Interviewer: The target is a TetR-family transcriptional regulator from Alphaproteobacteria, possibly just one domain of it: MGRPSFRYKIIESGMQTVHERGFAGTGLREITAAAGVAQGSFTNHFSSKEEFGVAILDHYFDRLREVIAATLQDQSRTPAARLYAYFDAITDLLEQSGWRFGCLAGNMSLEASETSERLRERLVEIFAEWTQPFADAVRETQAAGASSPDADPDEAGAALLEAWHGAMLRMKVDRSAAPLRRFRHIILPAIVGPAPA
The binder is a nanobody, numbered sequentially along the chain, and this starting version is the first baseline: EVQLVESGGGLVQTGGSLRLSCTASGSISRFLSMGWYRQVPGTQYELVAGIYFLLPPTYEDSVKGRFTISRDNAKNTLYLQMNSLKPEDTGMYYCAGRLSVDEPPSWGQGTQVTVSS

Predicted complex (target, then binder):
Amino acid sequence: MGRPSFRYKIIESGMQTVHERGFAGTGLREITAAAGVAQGSFTNHFSSKEEFGVAILDHYFDRLREVIAATLQDQSRTPAARLYAYFDAITDLLEQSGWRFGCLAGNMSLEASETSERLRERLVEIFAEWTQPFADAVRETQAAGASSPDADPDEAGAALLEAWHGAMLRMKVDRSAAPLRRFRHIILPAIVGPAPA
Amino acid sequence: EVQLVESGGGLVQTGGSLRLSCTASGSISRFLSMGWYRQVPGTQYELVAGIYFLLPPTYEDSVKGRFTISRDNAKNTLYLQMNSLKPEDTGMYYCAGRLSVDEPPSWGQGTQVTVSS
Repeated sequence: MGRPSFRYKIIESGMQTVHERGFAGTGLREITAAAGVAQGSFTNHFSSKEEFGVAILDHYFDRLREVIAATLQDQSRTPAARLYAYFDAITDLLEQSGWRFGCLAGNMSLEASETSERLRERLVEIFAEWTQPFADAVRETQAAGASSPDADPDEAGAALLEAWHGAMLRMKVDRSAAPLRRFRHIILPAIVGPAPA
Repeated sequence: EVQLVESGGGLVQTGGSLRLSCTASGSISRFLSMGWYRQVPGTQYELVAGIYFLLPPTYEDSVKGRFTISRDNAKNTLYLQMNSLKPEDTGMYYCAGRLSVDEPPSWGQGTQVTVSS
């Protein structure tokens, strides 16, 4: 019978290393060493560092889809409550890690225009999919009368995700919750109304 | 309620290795965060290593490079690989996990690690 695949080990350990050190700053030897596999194992599973980069983004976003489903798509909550729940869930994780690292996809997007067209193109797709549940929740807050119906919900949803990534940029530099609190208390209510009781 | 059960502790000589296991009664892939804590009698609990749903693991400074936290979702098990053990690592080790932001963490009962000189 065949031996177990090391692909998952390479993705898991490699994703952690890239999250810590950046995509450009992480070599293939470092990836295989972190996974505890032989150097030749990488080429058995990935044809290039770019293919590996896409695989870790896909793996990361699969996990992010679980958070989206549990918060932004939780129909037992009001539309505004879904938005607050999403950002509160991520804030809790960031607090537990000490306000470090930020978002893997966000970090890699800062590198992509300078390192890989394929990664850039995949990130465009990921951000488009990621934005949609925010836009949907904003649209529903407008329909419920919780926020102004004048703003385009697709634009507002995109702006929320953009502002959140900006807040995390400052969070990482400051090692502080303060930028996330500014988003939570100033930006988010301005678009979707006050936090539910 | 998810129950967590630790195993793998024991007596080991300085420089030795142990692997602690924490098995969950439900899927560990649903935990937002999990971690290993330790307590030397008469002291406060300290976080030894944490593993998070969307973030890299973190380690207490004195164990960096010696300890590795990992999980195996198929086995519903969190691990702590402890290498180059020192007498200062002696203590009761606990597994903990949080399923959601709205719930308190679940804790195991602990497993003793004793490192002899």
Where on the target does it sit?

Designer: Everything here, structures and binding outcomes alike, is computed; nothing has been measured in a laboratory. In the modelled complex, the nanobody covers a mostly helical patch. The target's L64, V67, A89, L93 and L94 give it a greasy center. Around them lie polar and charged residues: Q16, H19, E20, R63, E66, D92 and Q96, with R77, R100 and F101 on loops. The binder's CDR2 does most of the touching, from Y52 through T58. In CDR1, S33 hydrogen-bonds to Q96. In CDR3, V101 rests on A89 and D92, while D102 forms a salt bridge with R77.

Interviewer: The first design makes two replacements in CDR2: L to M at position 54 and P to F at position 56. What do the old residues do?

Designer: L54 is buried against Y60, R63, L64 and L93 of the target, and P56 lies against H19, E20 and F101. With both replaced, the design is far less likely to bind, by the model, so the baseline stands. The prediction no longer places either new side chain reliably, so there are no new contacts to read. Phenylalanine is much bulkier than proline and may not fit, but the pair can't be separated.

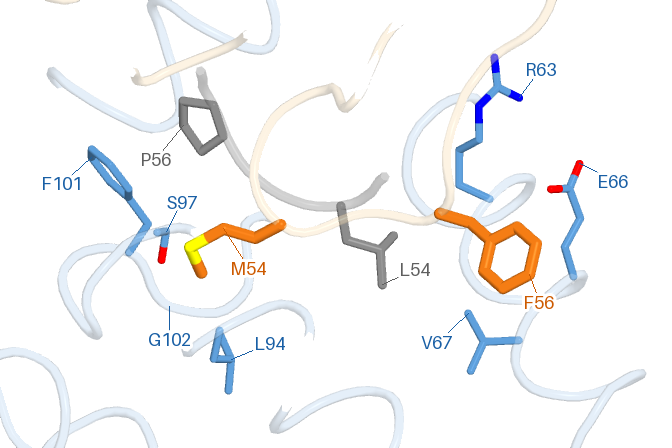
L to M at position 54 and P to F at position 56, with the old side chains in gray, the new ones in orange and target residues including R63, V67, S97 and F101 in blue. Only one of the repeated predictions is pictured each time, with dashes for its possible hydrogen bonds; some don't hold up in repeat predictions, and the text doesn't count them.

Interviewer: Next is a single replacement, P to I at position 57.

Designer: P57, also in CDR2, touches only the target's Q16. The change leaves predicted binding about where it was, and the baseline is kept. I57 still lies against Q16, and its backbone now hydrogen-bonds to that residue. Both side chains are greasy and meet the same neighbor, which probably explains the small effect.

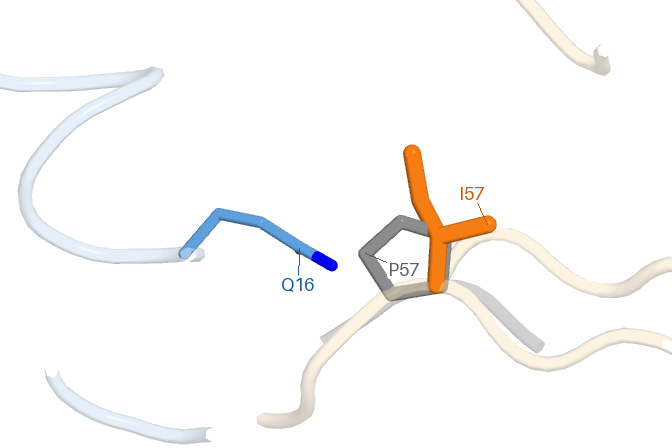
P to I at position 57, beside Q16 of the target.

Interviewer: Then two neighbors change together: L to I at position 54 and L to M at position 55.

Designer: L54 has the greasy contacts already described, and L55 beside it meets L93 and L94. This design is predicted to bind much more weakly, and it is dropped. The model offers no dependable position for I54 or M55. Both replacements are still greasy, so greasiness alone seems not to be enough; side-chain shape may matter too. Which of the two does the harm is unknown.

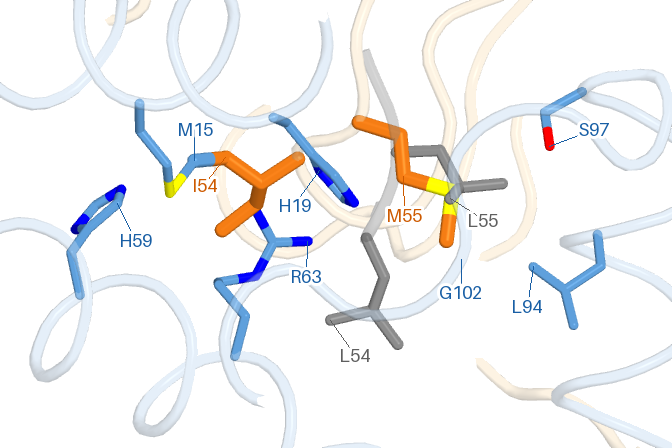
L to I at position 54 and L to M at position 55, with target residues including H19, R63, L94 and S97.

Interviewer: Now CDR3, with R to K at position 98. That keeps the positive charge.

Designer: It does, and R98 makes only slight contact with the target's D92 and Q96. The lysine version is more likely to bind, by the model, and becomes the new baseline. K98 forms a salt bridge with D92. The likely reason is that opposite charges are now paired, and with a single replacement the gain belongs to this position.

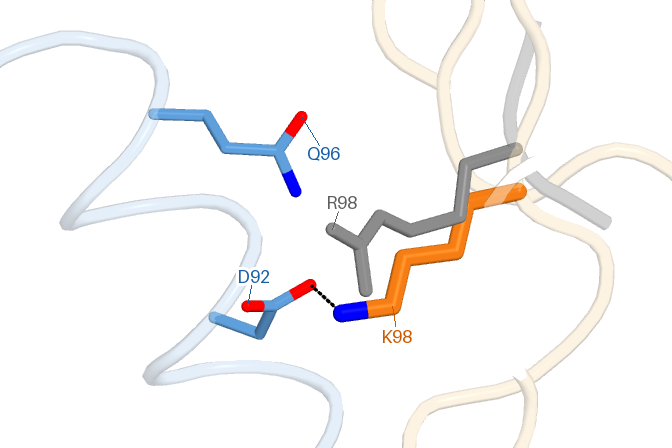
R to K at position 98, near D92 and Q96 of the target.

Interviewer: On that baseline, L to M at position 32 in CDR1 joins L to H at position 54.

Designer: L32 only grazes A89 and L93, whereas L54 is the well-buried CDR2 residue. Predicted binding falls sharply, and the baseline is unchanged. Neither new side chain gets a trustworthy placement. Histidine is more polar than leucine, which probably suits the greasy surface around L64 and L93 poorly, though M32 came along and could contribute.

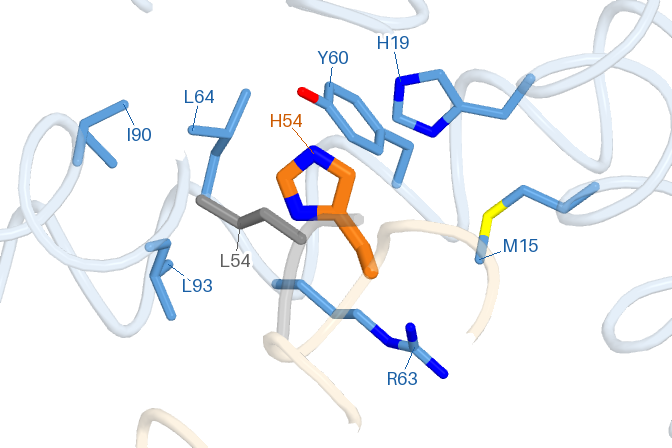
L to H at position 54, laid onto the earlier design's pose, with target residues including Y60, R63, L64 and L93.

Interviewer: Next, S to R at position 29 in CDR1 and Y to H at position 52 in CDR2.

Designer: S29 makes little more than passing contact with E66. Y52 does more: its side chain hydrogen-bonds to the backbone of Q96 and lies against Q96 and S97. The pair is predicted to bind more weakly, so it isn't carried forward. H52 still hydrogen-bonds to Q96 but no longer packs against S97, and S33 loses its own bond to Q96. The backbone of R29 gains a bond to R63, and the binder's N73 gains one to Y8. Histidine's smaller ring may cover less surface, but the two replacements aren't separated.

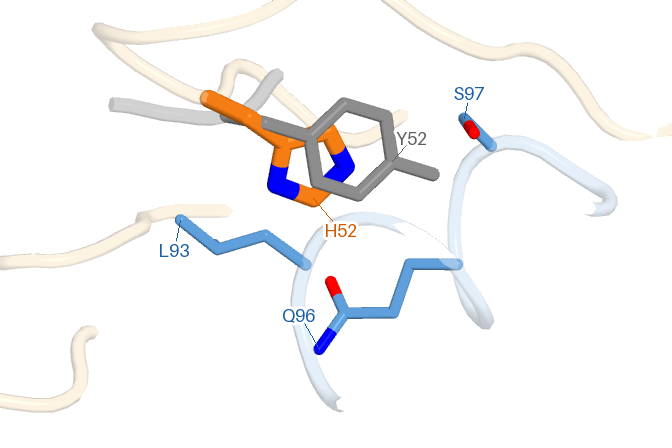
Y to H at position 52, with L93, Q96 and S97 of the target.

Interviewer: Two CDR1 neighbors come next: L to K at position 32 and S to T at position 33.

Designer: L32 touches A89 and L93 lightly, and S33 hydrogen-bonds to Q96. The model sees no real difference in binding, and the baseline stays. K32 gains a salt bridge with E66, while T33 packs against Q96 without the hydrogen bond. Elsewhere, V101 loses its contact with A89 and D102 its salt bridge with R77. One plausible reading is that the new charge pair is offset by the lost one.

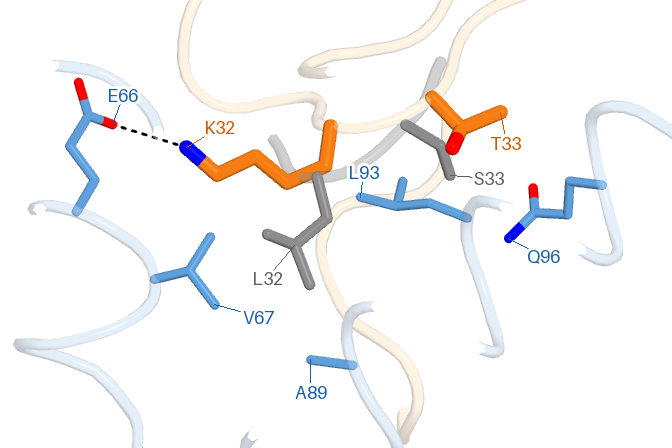
L to K at position 32 and S to T at position 33, with E66, V67, A89, L93 and Q96 of the target.

Interviewer: Position 52 returns, this time alone: Y to K.

Designer: Y52 still has its hydrogen bond to the backbone of Q96 and its packing on Q96 and S97. With lysine there, the design is far less likely to bind, by the model, and the baseline holds. No reliable pose emerges for K52. Lysine brings a positive charge to a place where the tyrosine met only uncharged residues, and that may be the trouble.

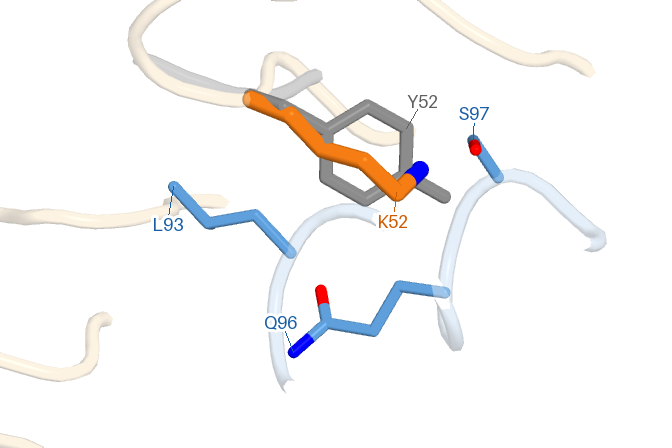
Y to K at position 52, with L93, Q96 and S97 of the target.

Interviewer: The next design puts Y to S at position 52 together with P to I at position 57.

Designer: So the same tyrosine goes, along with the proline that touches Q16. This pair is predicted to bind more tightly and becomes the baseline. The contacts don't explain why. S52 merely brushes R63 and L93, I57 packs on Q16, and P56 now reaches Q16 as well. Against that, T58 loses S97, K98 loses its salt bridge with D92, and D102 comes near D74, another acid. P to I made little difference alone on an earlier baseline, which hints that position 52 matters here, but doesn't prove it.

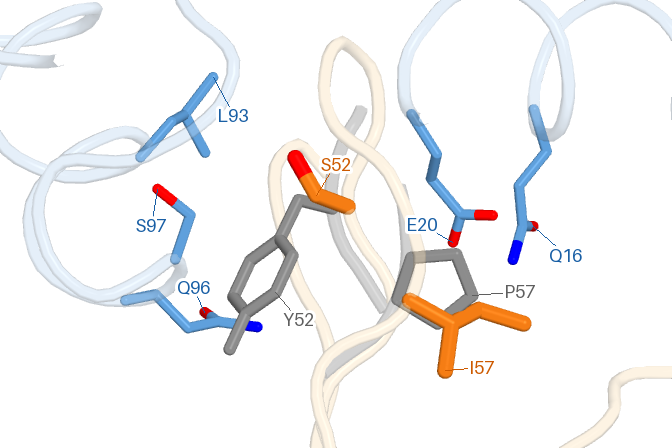
Y to S at position 52 and P to I at position 57, with Q16, E20, L93, Q96 and S97 of the target.

Interviewer: From there, F to W at position 53 and L to I at position 55.

Designer: F53 packs on R63, E66 and V67, and its backbone hydrogen-bonds to R63. L55 covers L93 and L94. The result is a large predicted loss, and the baseline is kept. Neither replacement is placed with any confidence. Tryptophan is larger than phenylalanine and may be too big for the space, though this design can't separate it from I55.

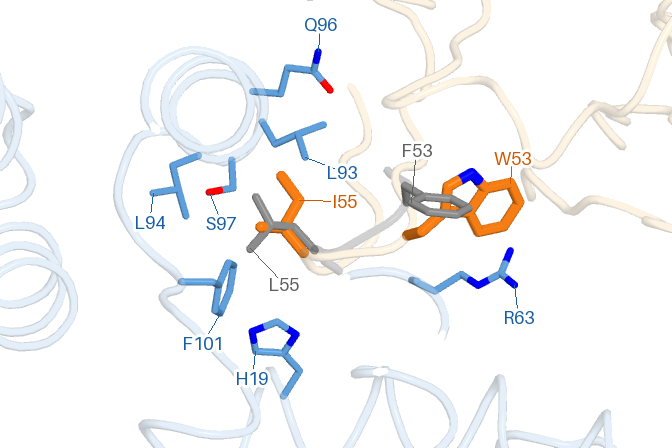
F to W at position 53 and L to I at position 55, with target residues including R63, L93, L94 and Q96.

Interviewer: Then P to F at position 56 again, now with I to T at position 57.

Designer: In this baseline P56 lies against Q16, H19, E20 and F101, and I57 against Q16. The design is predicted to bind far more weakly, and it goes no further. Again the model can't settle the new side chains. Phenylalanine's bulk is a reasonable suspect, since F56 has now appeared in two poor pairs, but neither pair isolates it.

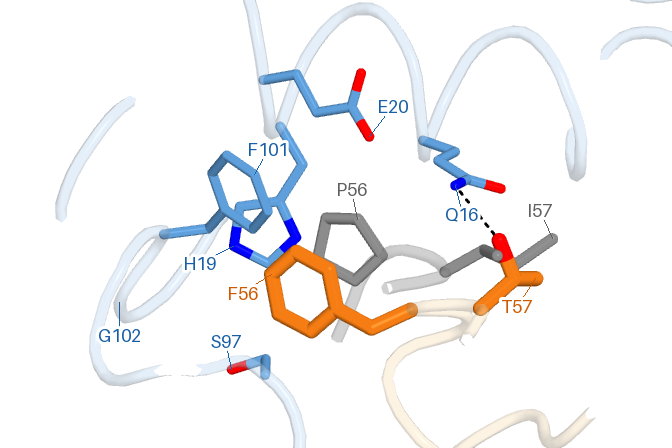
P to F at position 56 and I to T at position 57, with target residues including Q16, H19, E20 and F101.

Interviewer: Next, S to Y at position 52, which restores the original tyrosine, and F to I at position 53.

Designer: S52 has only faint contact with R63 and L93, while F53 holds R63, E66 and V67. Together the replacements make the design more likely to bind, by the model, and it becomes the baseline. Y52 packs on L93 and Q96. I53 keeps its backbone bond to R63 and its packing on R63 and V67, but leaves E66. L54 also reaches V67, and D102 is no longer close to D74. Isoleucine may suit the spot by being smaller yet still greasy, but the credit is shared with Y52.

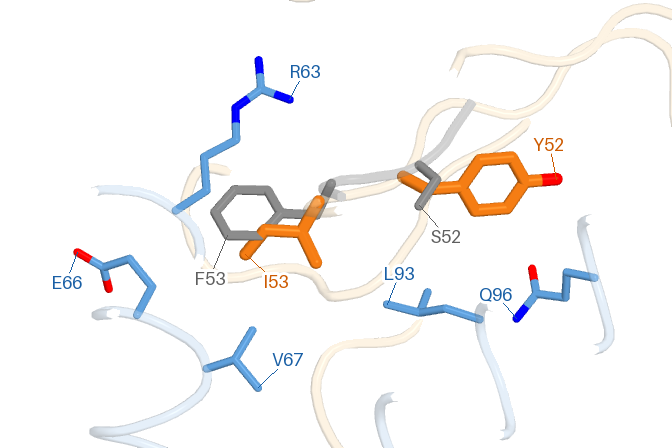
S to Y at position 52 and F to I at position 53, with R63, E66, V67, L93 and Q96 of the target.

Interviewer: Now I to D at position 53 and I to A at position 57.

Designer: I53 has the contacts just described. I57 packs on Q16, with a backbone hydrogen bond to it. This pair is predicted to bind much more weakly, so the baseline remains. D53 sits close to E66, and A57 scarcely reaches Q16 and E20. Y52 bonds to the backbone of Q96, T58 packs on S97 and K98 pairs with D92, yet these gains don't rescue it. Two negative charges side by side probably repel, though the smaller A57 may also cost something.

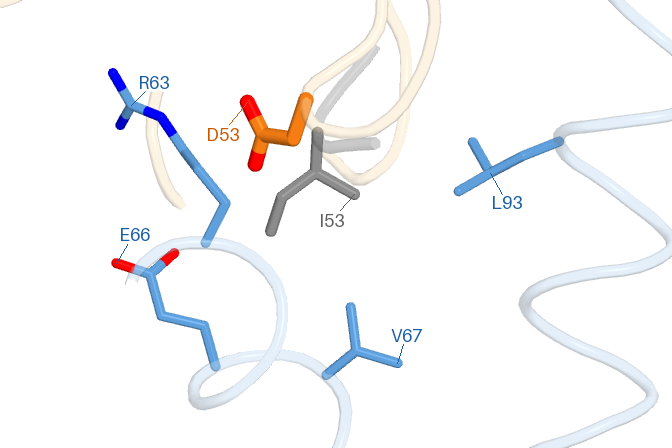
I to D at position 53, with R63, E66, V67 and L93 of the target.

Interviewer: Another pair: I to Q at position 53 and P to W at position 56.

Designer: I53 packs on R63 and V67, and P56 on Q16, H19, E20 and F101. Predicted binding drops by a large margin, and the design is set aside. Neither side chain has a pose worth interpreting. Glutamine is polar where V67 offers a greasy surface, and tryptophan is far bulkier than proline; either could be responsible.

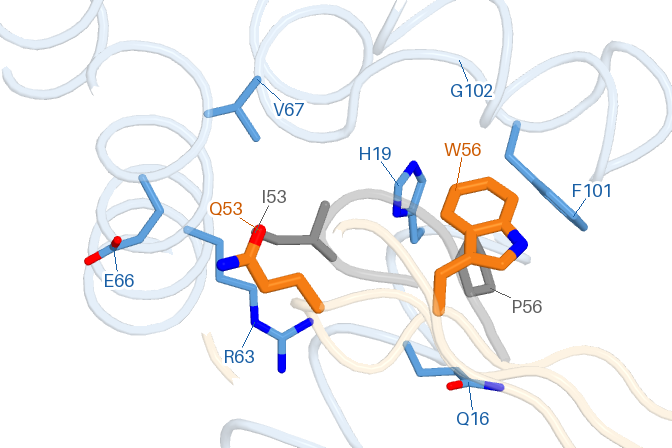
I to Q at position 53 and P to W at position 56, laid onto the earlier design's pose, with target residues including Q16, H19, R63, V67 and F101.

Interviewer: Then L to Y at position 32 with L to A at position 54.

Designer: L32 lightly touches V67, A89 and L93. L54 packs on Y60, R63, L64, V67 and L93, and its backbone hydrogen-bonds to Y60. The design is less likely to bind, by the model, and the baseline stays. Y32 does gain packing on A89 and L93 and a hydrogen bond to the backbone of A89. A54, though, has only weak contact with H19, Y60 and L64. Alanine is probably too small to fill leucine's place, and Y32 doesn't make up for it.

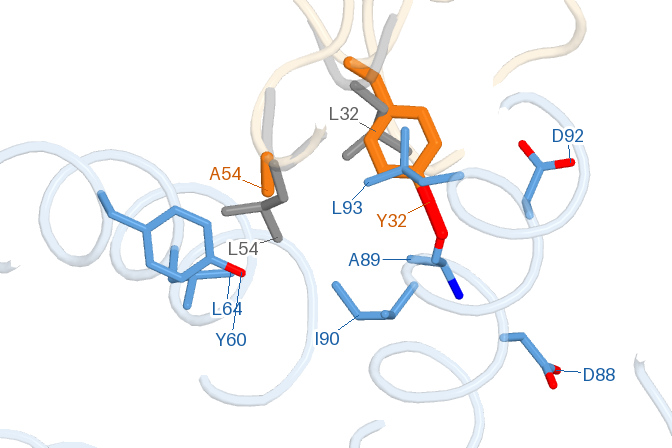
L to Y at position 32 and L to A at position 54, with target residues including Y60, L64, A89 and L93.

Interviewer: And L to I at position 55, this time by itself?

Designer: L55 packs on L93 and L94. The replacement brings no meaningful change in predicted binding, so the baseline keeps its leucine. I55 packs on L93, Q96 and S97 instead. The two side chains are equally greasy and similar in size, which fits the even result.

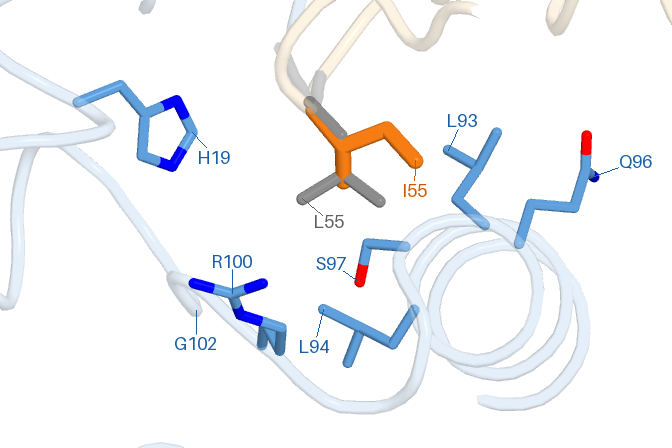
L to I at position 55, with target residues including L93, L94, Q96 and S97.

Interviewer: Which design ends up best?

Designer: The one carrying F to I at position 53, P to I at position 57 and R to K at position 98, with the original Y52 back in place. It is predicted to bind far more tightly than the starting design, although its modelled interface is only moderately certain.
Final design: EVQLVESGGGLVQTGGSLRLSCTASGSISRFLSMGWYRQVPGTQYELVAGIYILLPITYEDSVKGRFTISRDNAKNTLYLQMNSLKPEDTGMYYCAGKLSVDEPPSWGQGTQVTVSS

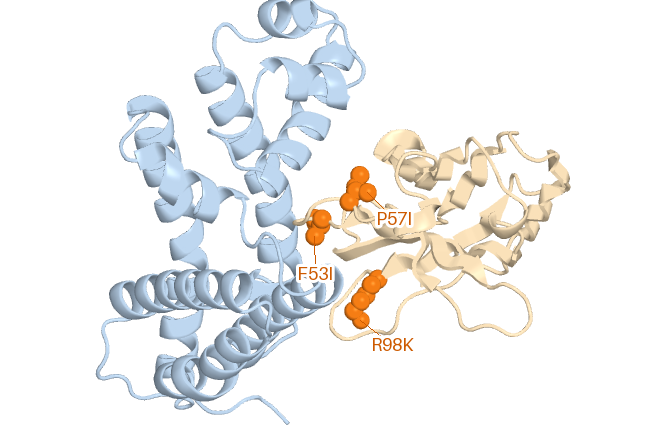
The whole final complex, target in pale blue and binder in pale orange, with the side chains at positions 53, 57 and 98 that differ from the start shown as orange spheres.

Interviewer: So what does this target want from a binder?

Designer: The predictions favor a greasy, closely fitted CDR2. Position 54 carries the most contacts, and leucine is the choice to keep: methionine, isoleucine, histidine and alanine all appeared in weaker designs, though never alone. Position 53 seems to want a medium-sized greasy side chain against V67 and R63. Isoleucine was in an improved pair, while tryptophan, aspartate and glutamine were in poor ones. Position 55 accepts leucine or isoleucine against L93.

At position 56, keep the compact proline between H19, E20 and F101; phenylalanine and tryptophan came only with large predicted losses, always beside another replacement. Position 57 takes proline or isoleucine against Q16. Position 52 depends on its surroundings: tyrosine and serine both appear in improved designs, but lysine alone is strongly disfavored.

In CDR3, lysine at position 98 is favored over arginine, even though its salt bridge with D92 comes and goes between models. D102 faces R77 and V101 lies against A85, D88 and A89 in the final model; both look worth keeping, but neither was varied. Above all, avoid placing an acid near E66, large rings at position 56, or anything that leaves leucine 54's place poorly filled.